Client: The target is large ribosomal subunit protein bL21, from a bacterium: MYAIIEAKGFQFRVSPDDIIKIPYTEGKEGDKIRFDKVLFYHDGKKHVVGTPYIPGMYVEAEIVRHGREKKILVFRYIRRENMRRLKGHRQPFTEVKILKIAKEE

The starting nanobody, numbered sequentially, is: EVQLVESGGGLVQPGGSLRLSCAASGVTSSNNIMGWFRQAPGKGREFVATHLSEDGTYRTNYADSVKGRFTISRDNAGNSVYLQMNSLRAEDTAVYYCLFLAFDEDNKHGVSQYWGQGTQVTVSS

Modelled complex:
């Protein structure tokens, strides 16, 4: 059983109890958030596809923590103009735990 | 970058048949969803059929309105999807769009969504 959701412009395949990293999302650890842009749902036997989203379906998650990606270093023989791109680039992210995939009444 | 090209649309009489093709170009994963959606003038886009390829297994799903008349399939390489449309009716008239959802091989939660530009199917006497 899983869903495909859209969050912050990206698509994710998620199942209950998964922990996923998404682009930074405001909230405190323990806060519940809801993804209502569900593109696809598979219950293990049948699947449903939205156009673009499945009406009334949502994924509930809980914020676990916030963080920043590890620094990405590109080591190669590089032209002088590219040196600035190596400096301290770390993208903020939010980890969430997927609680359930559900449909509104 | 993945691009989808639909073909096979056209004008056909009620009761006739057409076969639509959708070819994906670019790098594709072995785990993905390919499918067909359609949009009639003045209406929203609706689901027609999907073909899920996941971990060496294949599953299909069809809208109730097309079950028994339409068949979705893929080529051996998995980069093209086909829709065989039999016993066509006037209500099947629409622009048919190809969908491709690619599951990321390096990130089990990553997915990329692509749509084709559409091909016109007209069922008319």
């Amino acid at each position: 059983m899983y869903a495909i959701i859209e969050a912050k412009g990206f698509q994710f395949r998620v199942s209950p109890d998964d922990i996923i990293k998404i682009p930074y999302t405001e909230g405190k650890e323990g806060d519940k958030i809801r993804f209502d842009k569900v593109l696809f749902y598979h219950d293990g036997k049948k699947h449903v596809v939205g156009t673009p989203y499945i009406p009334g379906m949502y994924v509930e998650a809980e914020i676990v923590r916030h963080g920043r990606e590890k620094k990405i270093l590109v080591f190669r023989y590089i032209r002088r103009e590219n040196m600035r791109r190596l400096k301290g680039h770390r993208q903020p992210f939010t980890e969430v735990k997927i609680l359930k995939i559900a449909k509104e009444e | 970058e993945v691009q989808l090209v639909e073909s096979g649309g056209g004008l056909v009489q009620p009761g006739g048949s057409l076969r639509l093709s959708c070819a994906a170009s670019g790098v594709t994963s072995s785990n993905n969803i390919m499918g067909w959606f359609r949009q009639a003038p003045g209406k929203g886009r609706e689901f027609v059929a999907t073909h899920l390829s996941e971990d060496g297994t294949y599953r299909t799903n069809y809208a109730d309105s097309v079950k028994g008349r339409f068949t979705i399939s893929r080529d051996n390489a998995g980069n093209s999807v086909y829709l065989q449309m039999n016993s066509l009716r006037a209500e099947d008239t629409a622009v048919y769009y190809c969908l491709f959802l690619a599951f990321d091989e390096d990130n089990k939660h990553g997915v990329s969504q692509y749509w084709g530009q559409g091909t016109q199917v007209t069922v008319s006497s």

Consultant: Every structure and binding outcome here comes from prediction, and nothing has been measured.

Client: The first candidate carries E54→S + Q113→L. How does it fare?

Consultant: It is predicted to be deleterious. In the template, CDR2's E54 forms a salt bridge with target R13 and packs against and hydrogen-bonds to target Y2, while CDR3's Q113 rests on target Q11. The candidate cannot be placed reliably. Losing the acid is a plausible cause, but either mutation could contribute.

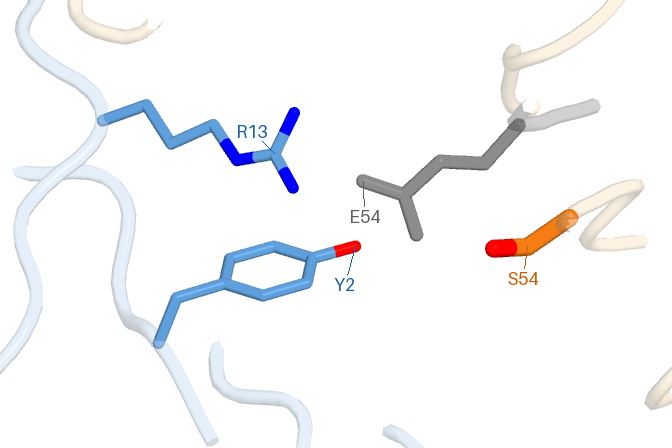
E54→S beside target Y2 and R13, with the old side chain gray, the new one orange and target residues blue. Dashes in these pictures mark polar contacts in a single prediction; a bond that most other predictions lack is treated as absent in the text.

Client: What about E54→K + F103→H?

Consultant: Expect sharply reduced affinity, with no dependable binding geometry. Lysine would bring a positive charge toward target R13. Histidine is smaller and more polar than CDR3's F103, which lies against target Y2, I4 and R13. Both could hurt.

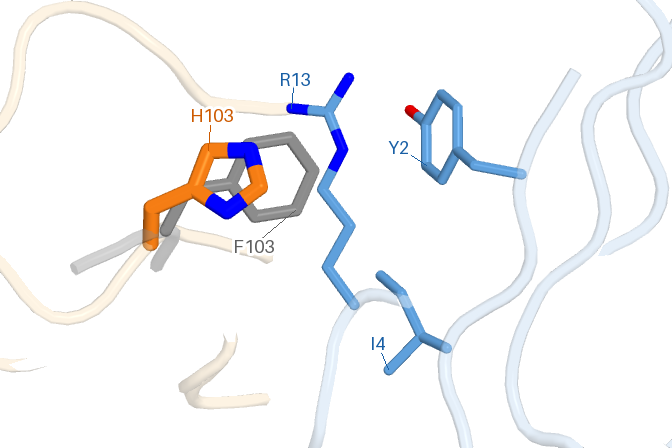
F103→H with target Y2, I4 and R13.

Client: Further along CDR3, K108→S + H109→I?

Consultant: That pair is far less likely to bind, by the model, and its position is uncertain. Both original residues make backbone hydrogen bonds to target R13. H109 also packs against target D18 and I20 and hydrogen-bonds to D18, which isoleucine's side chain cannot do.

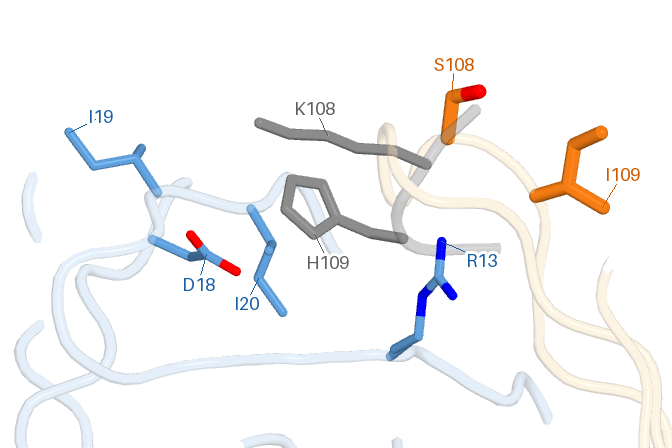
K108→S + H109→I overlaid on the template's pose, near target R13, D18, I19 and I20.

Client: And K108→Q + H109→D?

Consultant: This is also predicted to be strongly deleterious, again without a trustworthy pose. Aspartate would replace the histidine ring with a negative charge next to target D18. Repulsion is a reasonable guess, though K108 changes too.

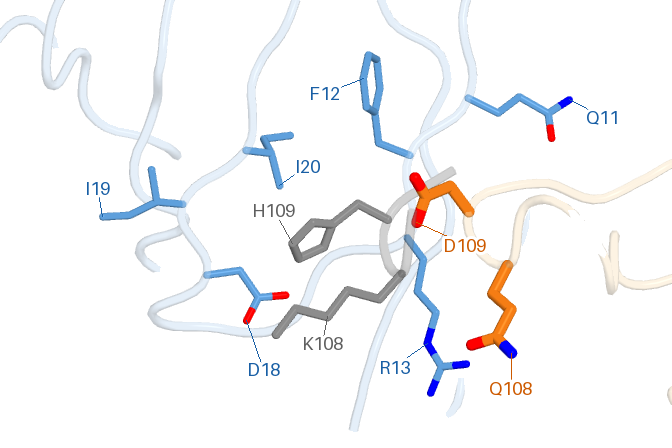
K108→Q + H109→D among target Q11, F12, R13, D18, I19 and I20.

Client: How does R59→K + F103→W do?

Consultant: It is expected to reduce affinity. CDR2's R59 only grazes the target, whereas K59 hydrogen-bonds to the backbone of target K45. W103 keeps phenylalanine's partners, and binder L52 gains packing on target H42, but binder K108 loses its backbone bond to target R13. The larger ring may nudge CDR3 out of place.

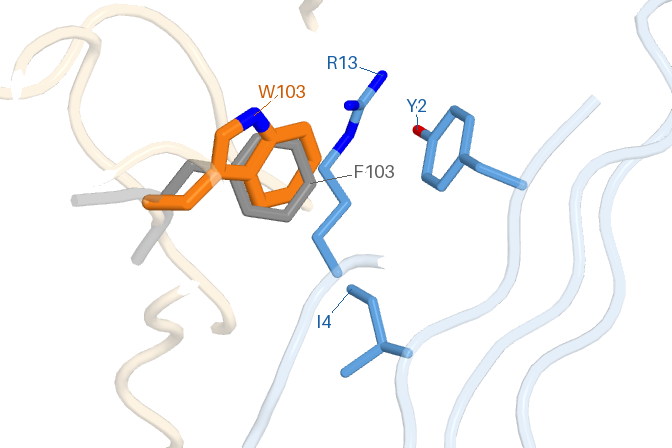
F103→W against target Y2, I4 and R13.

Client: What does Q113→K do alone?

Consultant: The model predicts it to be beneficial, so it becomes the template. Lysine keeps glutamine's packing on target Q11, adds a backbone hydrogen bond to it, and forms a salt bridge with target E6. A long, positive side chain seems to suit a spot within reach of that acid.

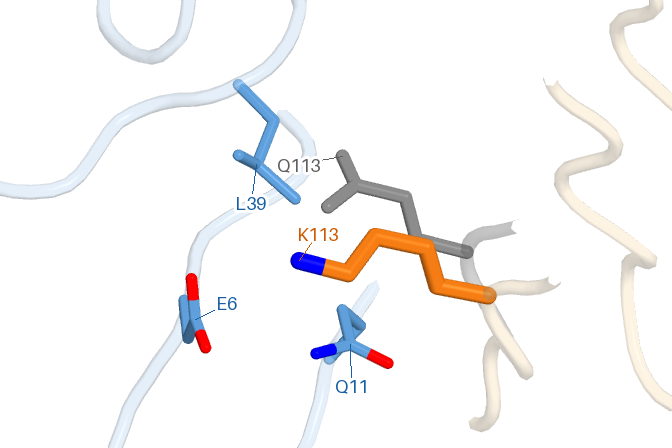
Q113→K with target E6, Q11 and L39.

Client: From there, K108→P + K113→Q?

Consultant: That candidate is less likely to bind, by the model. Glutamine gives up the new bonds to target E6 and Q11, retaining only the Q11 packing. P108 loses the backbone bond to target R13, perhaps because proline restricts the loop. Undoing the earlier gain could account for some or all of the decline.

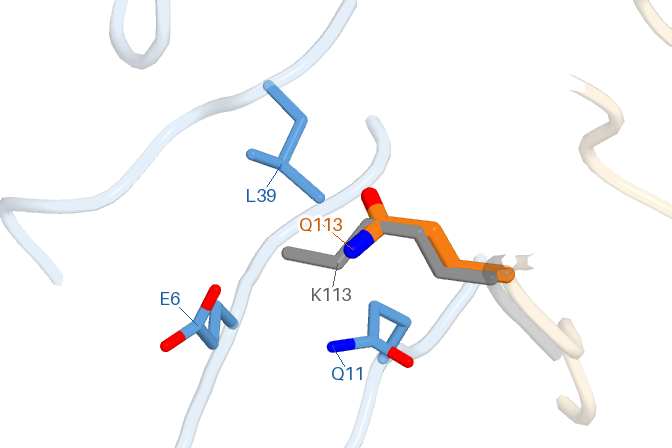
K113→Q near target E6, Q11 and L39.

Client: What about R59→K by itself?

Consultant: It is predicted to be neutral, and the template keeps arginine. In this template, R59 packs against target H42 and K45 and hydrogen-bonds to the K45 backbone. Lysine retains just the hydrogen bond, so that packing appears dispensable. This also points toward F103→W as the liability in the earlier pair, although the template differed.

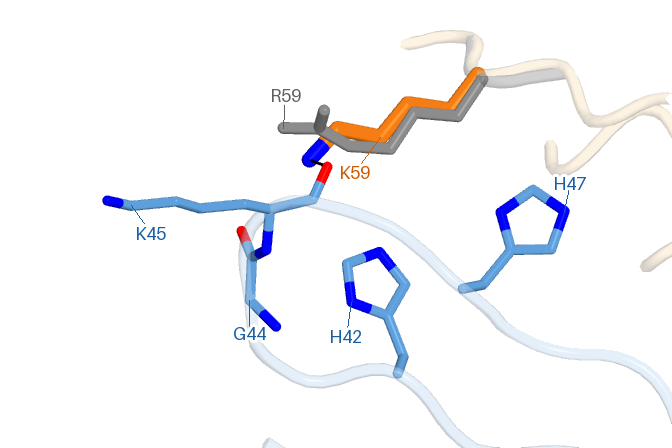
R59→K beside target H42, G44, K45 and H47.

Client: Elsewhere in CDR2, L52→Q?

Consultant: Affinity is expected to fall. L52 sits loosely among target Y2, F40, H42 and H47. Glutamine hydrogen-bonds to Y2, but binder E54 loses both its bond and its packing there. The new polar contact apparently displaces a more useful one.

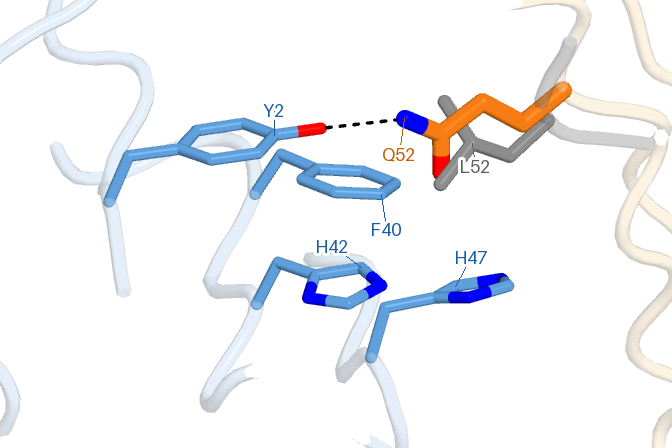
L52→Q among target Y2, F40, H42 and H47.

Client: How about V111→T in CDR3?

Consultant: The prediction is strongly deleterious, with no convincing pose. V111 packs against target I4, Q11 and R13 and pairs its backbone with Q11. Threonine has nearly the same shape but swaps a methyl for a hydroxyl, suggesting that this site needs a nonpolar side chain.

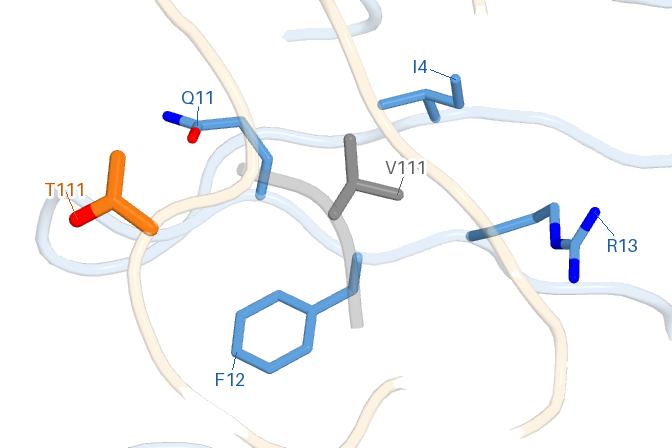
V111→T superposed on the template's pose, with target I4, Q11, F12 and R13.

Client: And F103→L?

Consultant: It is much less likely to bind, by the model, which finds no settled arrangement. Leucine remains hydrophobic but lacks the flat ring that covers target Y2, I4 and R13. Hydrophobicity alone seems insufficient.

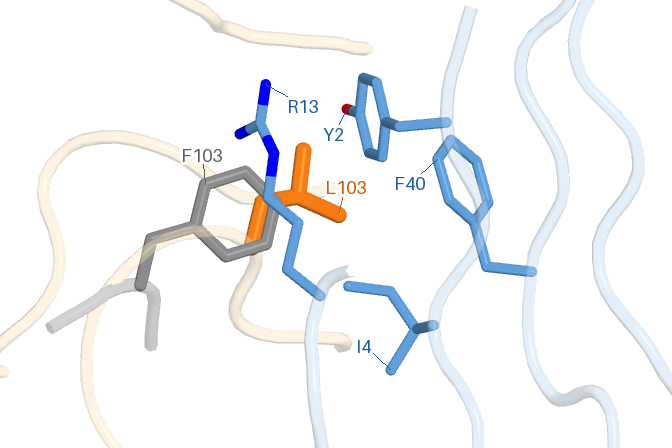
F103→L near target Y2, I4, R13 and F40.

Client: What happens with L52→F + K108→T?

Consultant: Together they are expected to reduce affinity greatly. Yet F52 packs on target H42, which leucine only brushed, and T108 preserves the backbone bond to target R13. The contacts don't explain the loss, and neither mutation can be singled out.

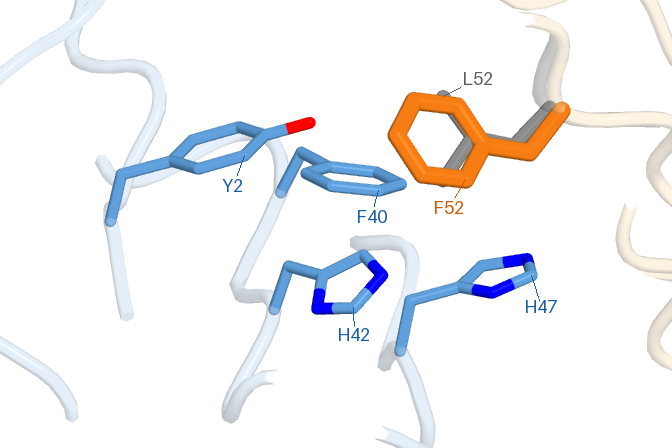
L52→F with target Y2, F40, H42 and H47.

Client: What is the outlook for V111→I?

Consultant: It is predicted to be deleterious. Isoleucine keeps valine's packing partners and adds target F12, but the backbone pairing with target Q11 disappears. The extra carbon may hold the two backbones apart. Alongside threonine, this suggests that both size and polarity matter here.

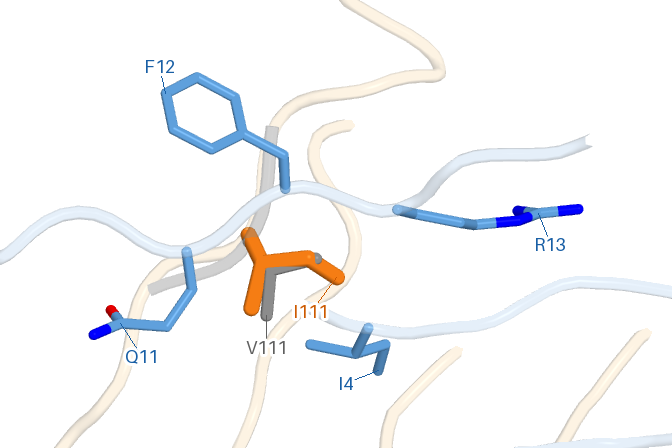
V111→I against target I4, Q11, F12 and R13.

Client: And L52→P?

Consultant: That makes binding far less likely, by the model, and leaves the pose unresolved. Leucine's own contacts are light, so proline may instead distort the CDR2 backbone that presents E54 to target Y2 and R13.

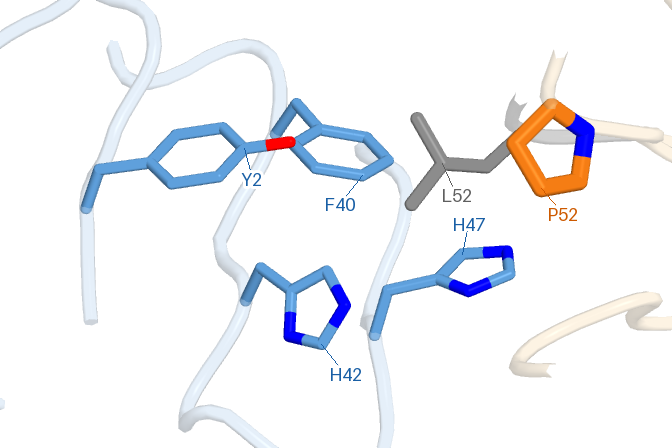
L52→P laid over the template's pose, near target Y2, F40, H42 and H47.

Client: Suppose we take E54→R + V111→I?

Consultant: A large drop in affinity is expected, and no reliable complex emerges. V111→I alone was milder and still docked, so arginine probably adds damage. It replaces the salt bridge to target R13 with two like charges.

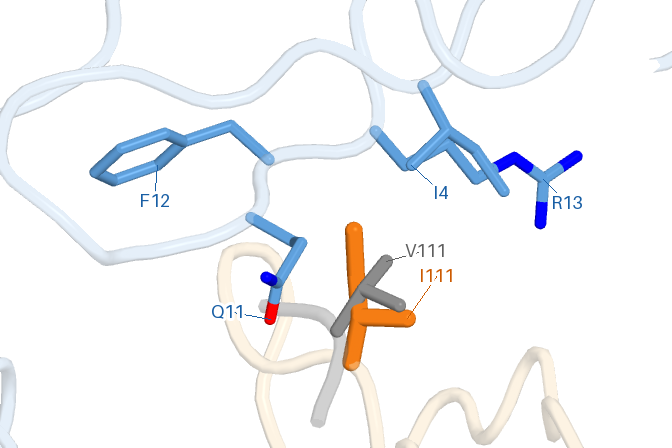
V111→I beside target I4, Q11, F12 and R13.

Client: How does I33→V + R59→D compare?

Consultant: It is predicted to be beneficial, and both mutations enter the template. In CDR1, V33 packs on target F40 as isoleucine did. D59 trades arginine's contacts with target H42 and K45 for packing on target H47 and hydrogen bonds to its side chain and backbone. An acid plausibly suits this lysine-bearing stretch, although neither mutation is isolated. The gain comes despite binder K113 losing its salt bridge to target E6.

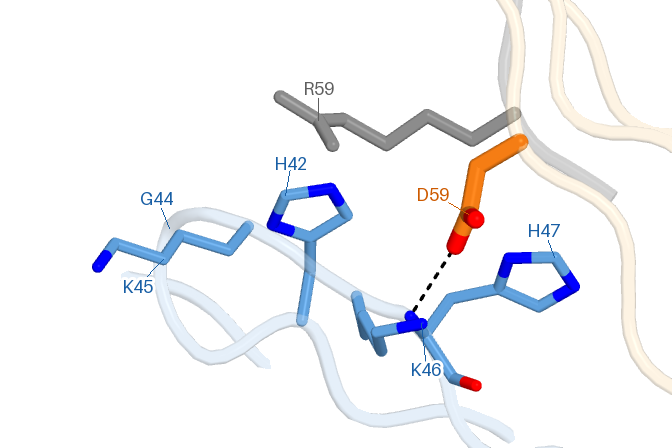
R59→D with target H42, G44, K45, K46 and H47.

Client: On that template, F103→G?

Consultant: The model expects a steep reduction in affinity. Glycine has no side chain to cover target Y2, I4 and R13, and makes no lasting contact. Binder L52 picks up packing on target H42, apparently too little to compensate.

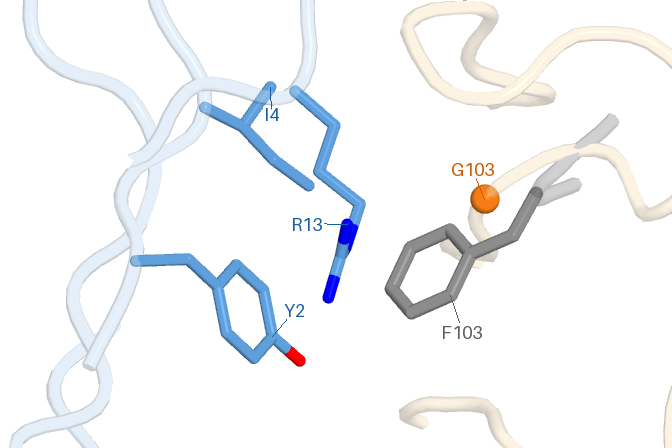
F103→G near target Y2, I4 and R13.

Client: What about L101→P?

Consultant: It is predicted to be highly deleterious, with no credible docking. L101, near the start of CDR3, only skims target I4. Proline removes a backbone hydrogen-bond donor and may disturb the loop's base, which could matter more than that faint contact.

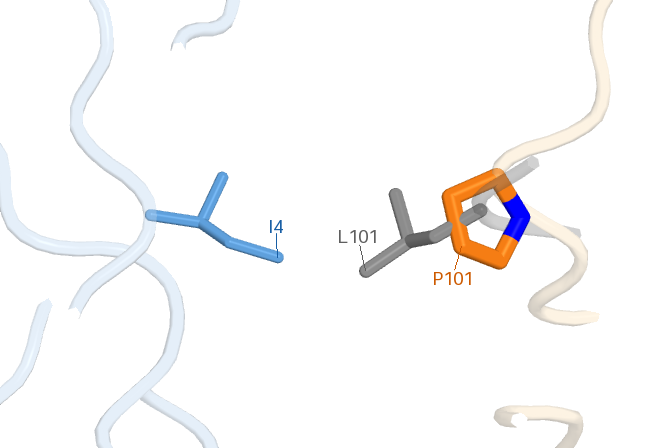
L101→P placed on the template's pose beside target I4.

Client: And G110→L?

Consultant: This is expected to enhance affinity, and it is carried forward. CDR3's G110 hardly reaches target Q11, whereas leucine packs against target F12. Binder L52 also gains packing on target H42, while F103 loses its contact with target R13. Covering an aromatic ring with a hydrophobic side chain probably supplies the benefit.

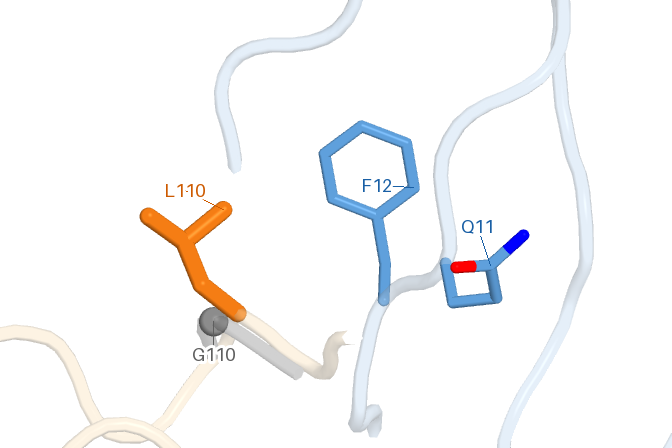
G110→L with target Q11 and F12.

Client: Which design comes out best overall?

Consultant: The one with I33→V + R59→D + G110→L + Q113→K. It has a confidently modelled interface and is predicted to be far more likely to bind than the starting nanobody.

Its sequence is: EVQLVESGGGLVQPGGSLRLSCAASGVTSSNNVMGWFRQAPGKGREFVATHLSEDGTYDTNYADSVKGRFTISRDNAGNSVYLQMNSLRAEDTAVYYCLFLAFDEDNKHLVSKYWGQGTQVTVSS

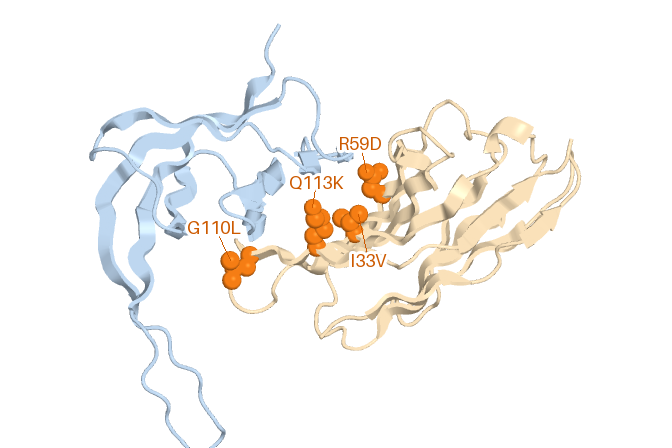
The whole final complex, with the target pale blue, the binder pale orange and side chains that differ from the start as orange spheres.

Client: So what does this target want from a binder?

Consultant: The predictions favor a closely fitted CDR3 along the target strand containing Q11, F12 and R13. Binder V111 and H109 pair their backbones with it, and 111 does best as a small, nonpolar valine. H109 also covers target D18 and I20, though it was only changed together with K108. Position 103 favors phenylalanine over target Y2 and I4, and 110 favors leucine against target F12. Lysine is preferred at 113, on target Q11, even though its bridge to E6 does not persist.

In CDR2, the predictions favor acids: E54 for target Y2 and R13, and D59, which ends up salt-bridged to target K46 while bonding to H47. Leucine suits 52, finally packing against target F40, H42 and H47. Binder V33 covers target F40, while the unmutated F37, T50 and N61 hold the target's H47-to-T51 stretch through packing and hydrogen bonds.

They disfavor positive charge at 54, proline at 52 or 101, smaller side chains at 103, and added polarity or bulk at 111. Be wary, too, of a new contact that costs an established hydrogen bond, as with Q52 and I111.